Client: The target is an XRE family transcriptional regulator from Actinomycetes: MINARRRRFGAYLARLRRDARKSQRQLAEMLCQVSGTASVTRHEVSRRERGERVPDVWLSAPAKARALYLDRVAWAHTKAGNASSAMRTLSEAHEVMATEGSQEAPDWAYWVSSEELDVMDARVYTELRRPLRAVPLLKEVLSRYDPTHTRELALYLSWLAVALADANEPEEAASTAGRLLHLTADFPSDRTAKRGRFVLAKLEPYREVPEVREVLDMHTV

The starting design is a 64-residue minibinder: MSKKYDFVKIIIRDFDDIFDDEVAEVKKESEKKGETKKKISKKVLEKALKINEIAFEFLFVFFN

Where does it sit?

Consultant: Its two helices cover a largely helical site, including the target's F9 and L13, W108 and W111, the stretch from R72 to A80, and charged E116, E152 and R191. All structures and binding outcomes here are computed estimates, with nothing measured. Each design is compared with the template, the best so far.

Client: What about L to A at position 45 and E to K at 57, both in helix 2?

Consultant: The pair is predicted to be very harmful. L45 rests against the target's A76, H77 and A80, which alanine can scarcely reach. K57 trades a salt bridge with target R5 for one with D56, and the binder shifts. Either mutation could be responsible.

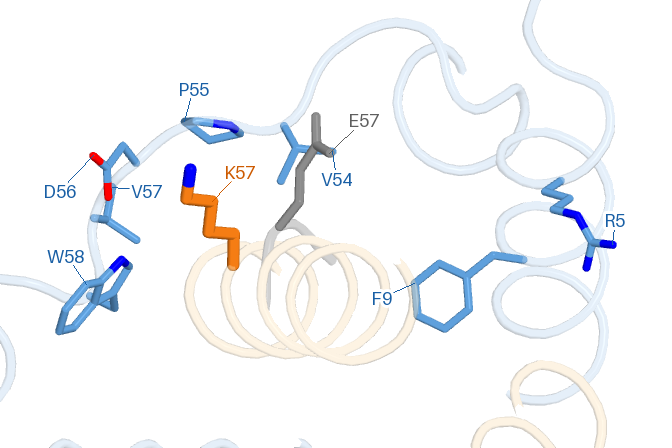
E to K at 57 near target R5 and D56, with the old side chain gray, the new one orange and target residues blue. Here and below, any dashes link polar atoms that lie close in one sampled model; some don't hold up in repeat predictions, and the text doesn't count them.

Client: And S to F at 41 with F to R at 58?

Consultant: That is predicted to be severely harmful. In the template, S41 hydrogen-bonds to the target's N82 and A80 backbone, while F58 lies against target F9 and L13. The mutant cannot be placed reliably, so its contacts are unknown, but a charge would plausibly suit that greasy patch poorly.

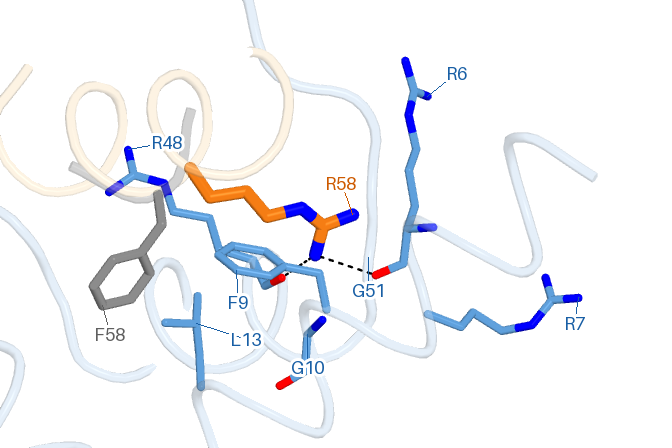
F to R at 58, with target F9, L13 and R48.

Client: What of I to Y at 10 and N to Y at 64?

Consultant: These are predicted to be harmless, with no real gain. Both original residues only graze the target. The tyrosines reach its E152 and its P62 and P106, respectively, but the added contact does not pay, and the template stays.

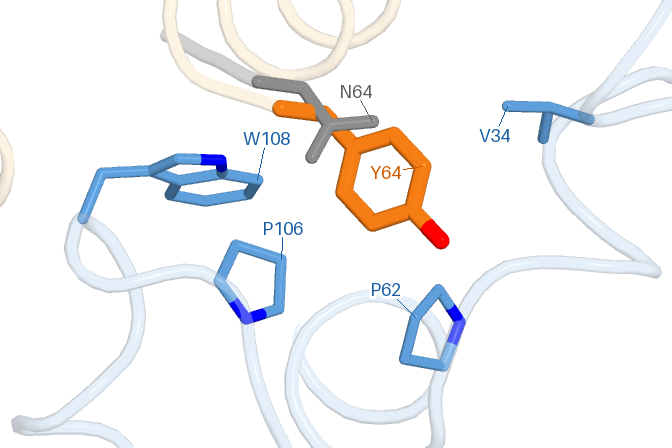
N to Y at 64, with target P62 and P106.

Client: How about L to N at 45 and F to Y at 60?

Consultant: The combination is predicted to be strongly harmful. N45 hydrogen-bonds to target H77 but leaves A76. Y60 keeps target V57 and adds A61 and W108. Burying new polar groups may cost more than these contacts return.

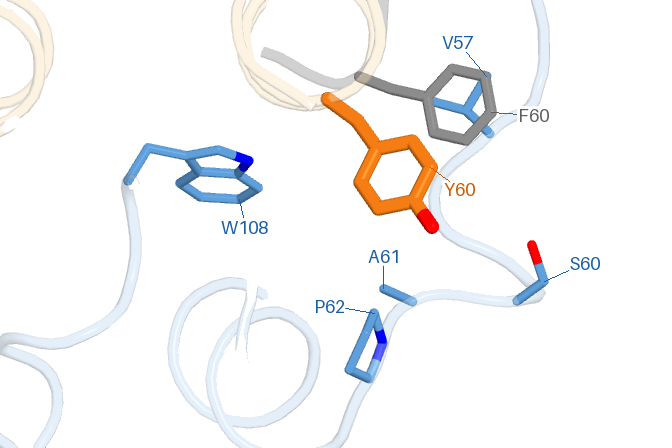
F to Y at 60, with target V57, A61 and W108.

Client: Suppose we take D to N at 21 and L to V at 59?

Consultant: This design is predicted to be harmless, about level with the template. N21 gives up the salt bridge to target K194, and V59 still meets target W108. That bridge looks dispensable.

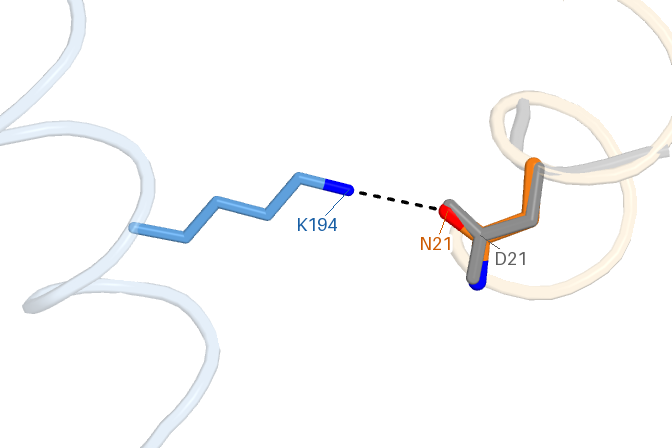
D to N at 21, beside target K194.

Client: And D to H at 20 with F to I at 63?

Consultant: Together they are predicted to be harmless, changing little. H20 loses the hydrogen bond to target W75, though binder D16 forms one instead, perhaps compensating. I63 retains target W108 while letting go of L31, V34 and S35.

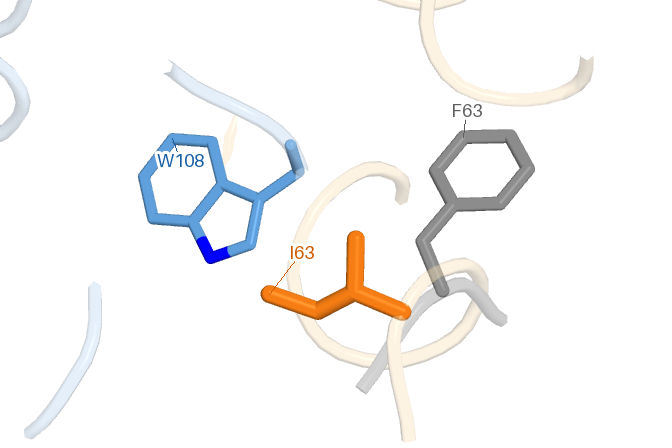
F to I at 63, beside target W108.

Client: What happens with F to L at 7 and N to L at 64?

Consultant: They are predicted to be harmless but no improvement. F7's contact with target M30 disappears, and neither leucine touches the target consistently. Both positions seem peripheral.

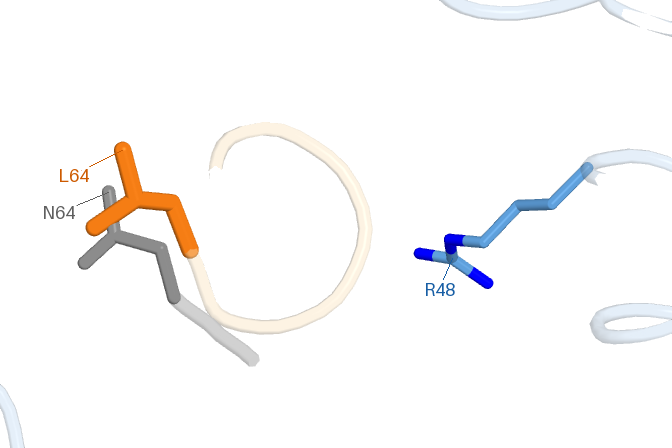
N to L at 64, with target R48.

Client: What about K to F at 27 and L to F at 45?

Consultant: That pair is predicted to be harmful. Position 27 loses its hydrogen bond to the backbone of target K79. F45 keeps target A76 and H77 but not A80, and binder L49 comes away from the same helix. The rigid ring may fit awkwardly there.

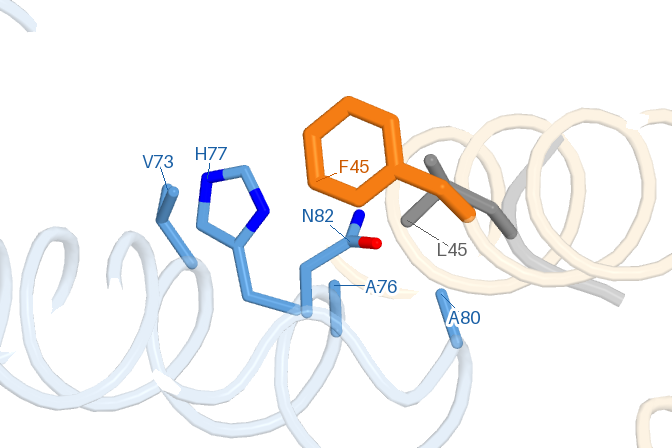
L to F at 45, with target A76, H77 and A80.

Client: And F to M at 7 with L to Q at 45?

Consultant: Those are predicted to be very harmful. M7 drifts off target M30. Q45 hydrogen-bonds to target H77 and N82 but abandons A76 and A80. Since losing the M30 contact is tolerated with leucine at 7, glutamine is the likelier cause.

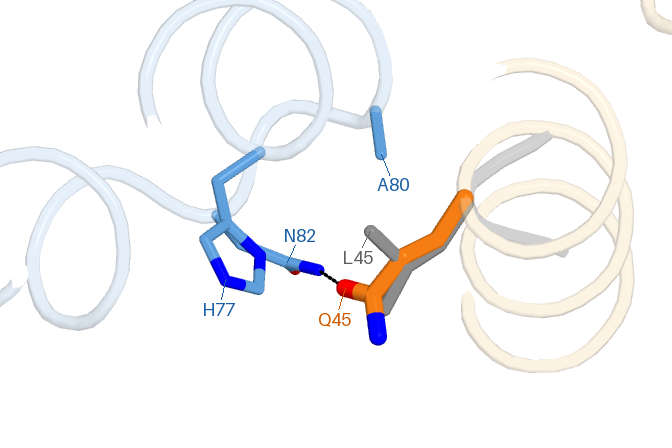
L to Q at 45, with target H77, A80 and N82.

Client: How do V to S at 8 and K to R at 9 fare?

Consultant: They are predicted to be helpful, and this design becomes the template. In helix 1, V8 simply leans on target W108. Serine keeps that contact and hydrogen-bonds to the W108 backbone and to W111. R9 preserves lysine's contact with target W111 and salt bridge to E116, adding E152 and a hydrogen bond to H149. Satisfying polar groups around the tryptophans may explain the gain.

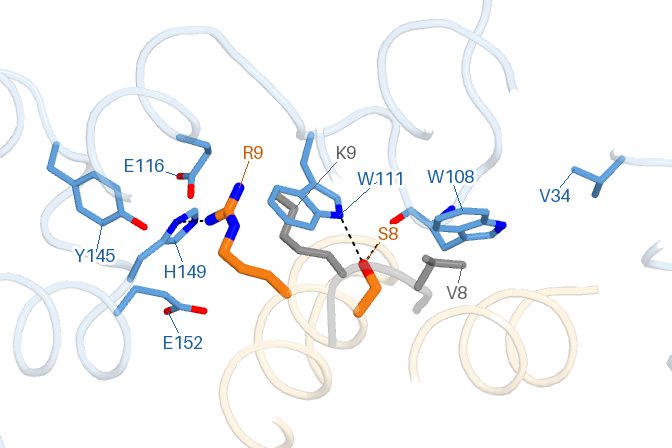
V to S at 8 and K to R at 9, with target W108, W111, E116 and H149.

Client: From there, what of I to N at 54 and E to F at 57?

Consultant: The change is predicted to be harmful. N54 still touches target F9, but now with a polar group. E57, which in this template pairs with target R48, gives way to a ring contacting L13, L27, L31, V45 and R48. That broader contact apparently cannot offset the lost salt bridge, the lost isoleucine, or both.

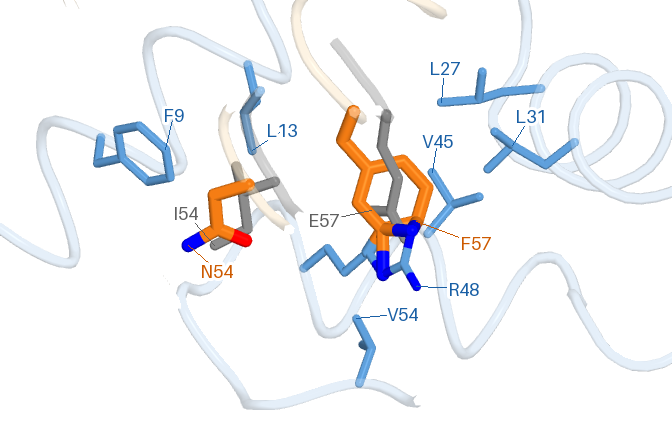
I to N at 54 and E to F at 57, with target F9, L13 and R48.

Client: And R back to K at 9, with F to Y at 63?

Consultant: This is predicted to be harmless, roughly a tie. K9 loses target H149 but holds W111, E116 and E152, while Y63 adds target D107 to W108. That hints that S8 matters more than R9 in the earlier gain, though neither is isolated. The template keeps R9.

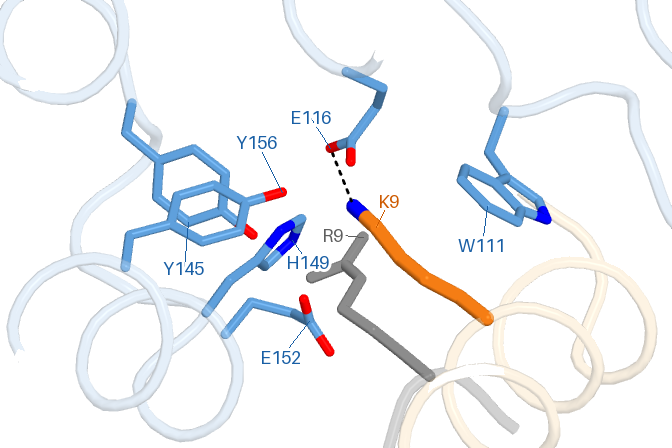
R to K at 9, with target W111, E116, H149 and E152.

Client: What about I to L at 18 and F to M at 60?

Consultant: These are predicted to be harmful. L18 meets target F9 just as isoleucine does. M60 keeps target V34 but exchanges the ring's L27, M30, L31 and W58 for V57 and W108. A flexible chain may fill this hydrophobic area less well.

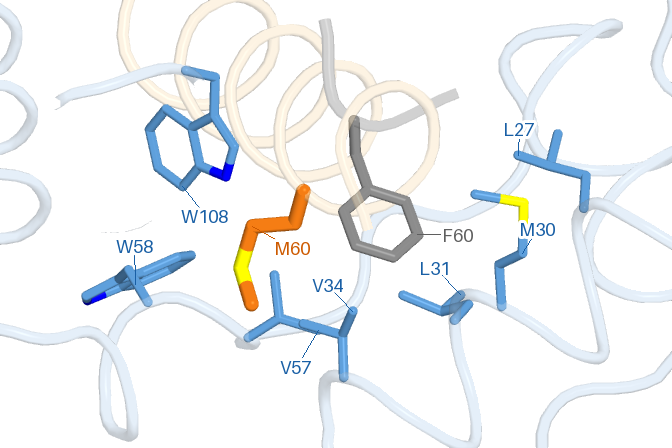
F to M at 60, with target M30, V34, V57 and W108.

Client: And F to A at 15 with L to M at 45?

Consultant: The pair is predicted to be helpful, so both mutations enter the template. A15 mostly withdraws from target F9. M45 spans target A76, H77 and A80, the last of which leucine misses in the preceding template. The binder resettles, bringing its I12 against target L68 and W111. Less bulk at 15 or more reach at 45 could be the reason.

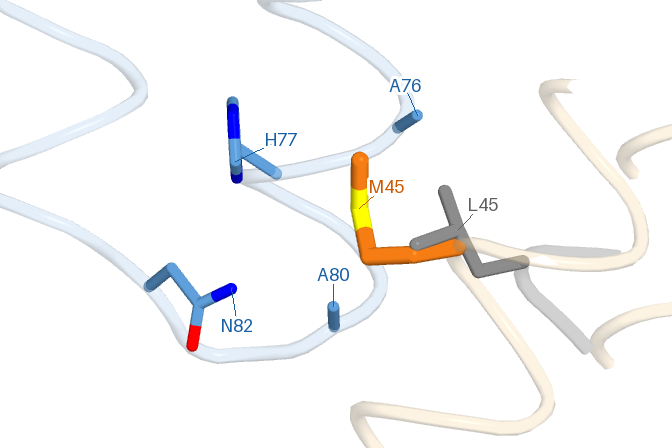
L to M at 45, with target A76, H77 and A80.

Client: How about V to I at 44 and M to K at 45?

Consultant: They are predicted to be harmless, without improving anything. I44 keeps valine's contacts with target K79 and A80, whereas K45 retains only A80. Lysine's long carbon chain may partly stand in for methionine, though the contacts do not really explain the tolerance.

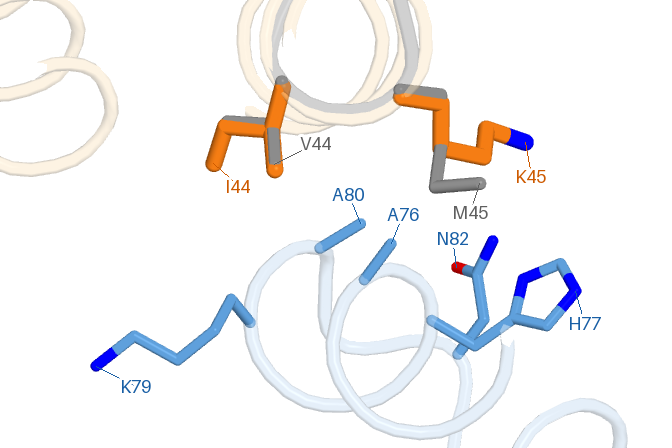
V to I at 44 and M to K at 45, with target K79 and A80.

Client: What of R to Q at 13 and F to V at 60?

Consultant: That design is predicted to be harmful. Q13 stays against target R191 but forfeits arginine's salt bridges to E116 and E152. V60 keeps target V34 and swaps V57 for M30, W58 and W108. Losing either the charge or the ring could account for it.

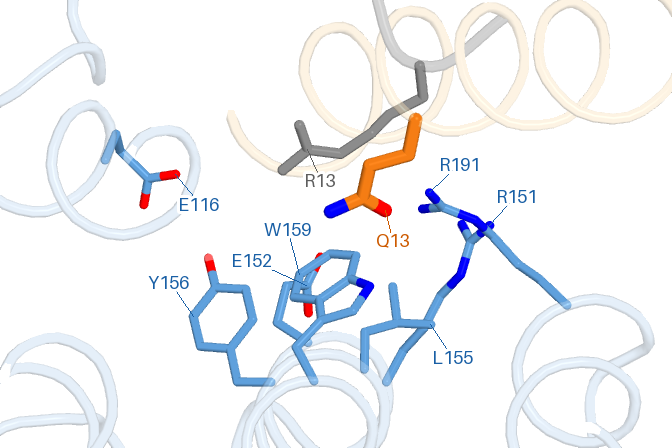
R to Q at 13, with target E116, E152 and R191.

Client: And R to W at 9 with S to H at 41?

Consultant: These are predicted to be badly harmful. W9 keeps target W111 and E152 and adds L155, but removes a positive charge beside E152, which also loses its bridge to binder R13. H41 still touches target A80 but lacks serine's hydrogen bond to N82. Both sites may resist bulky rings.

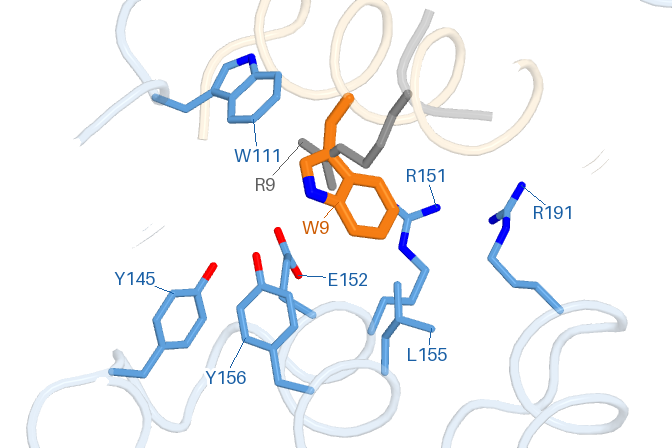
R to W at 9, with target W111, E152 and L155.

Client: What about F to Y at 19 and F to L at 58?

Consultant: The combination is predicted to be very harmful. F19 nestles among target W75, A76 and K79, and tyrosine keeps only W75. F58 covers target L13 and L16, whereas leucine merely brushes L13 and R48. Hydrophobic contact thins on both helices, which probably explains the drop.

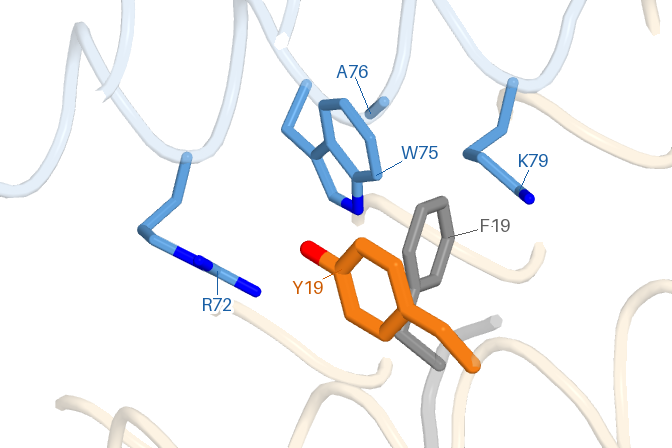
F to Y at 19, with target W75, A76 and K79.

Client: Which design is best overall?

Consultant: The one carrying V to S at 8, K to R at 9, F to A at 15 and L to M at 45. It is predicted to bind far better than the start, with a confidently modelled interface.

Its sequence is: MSKKYDFSRIIIRDADDIFDDEVAEVKKESEKKGETKKKISKKVMEKALKINEIAFEFLFVFFN

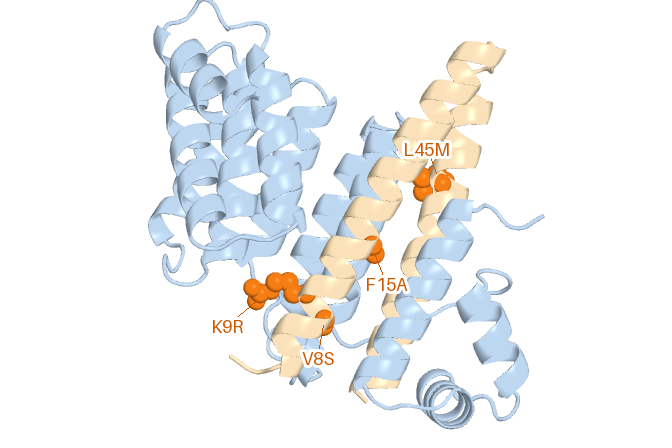
The whole final complex, with the target pale blue, the binder pale orange and side chains that differ from the start as orange spheres.

Client: So what does this target want from a binder?

Consultant: With the caution that mutations come in pairs, the predictions favor serine at 8 to hydrogen-bond with target W108 and W111, and positive side chains near target E116 and E152: arginine or lysine at 9, arginine at 13. They favor phenylalanine at 19, 58 and 60 for the hydrophobic patches, serine at 41 beside target N82, and methionine at 45 along target A76 to A80, together with alanine at 15. Positions 7, 10, 21, 63 and 64 look forgiving.

They disfavor designs with alanine, an amide or phenylalanine at 45, rings at 9 or 41, or replacements for those three phenylalanines or E57. Extra contact alone does not guarantee better predicted binding.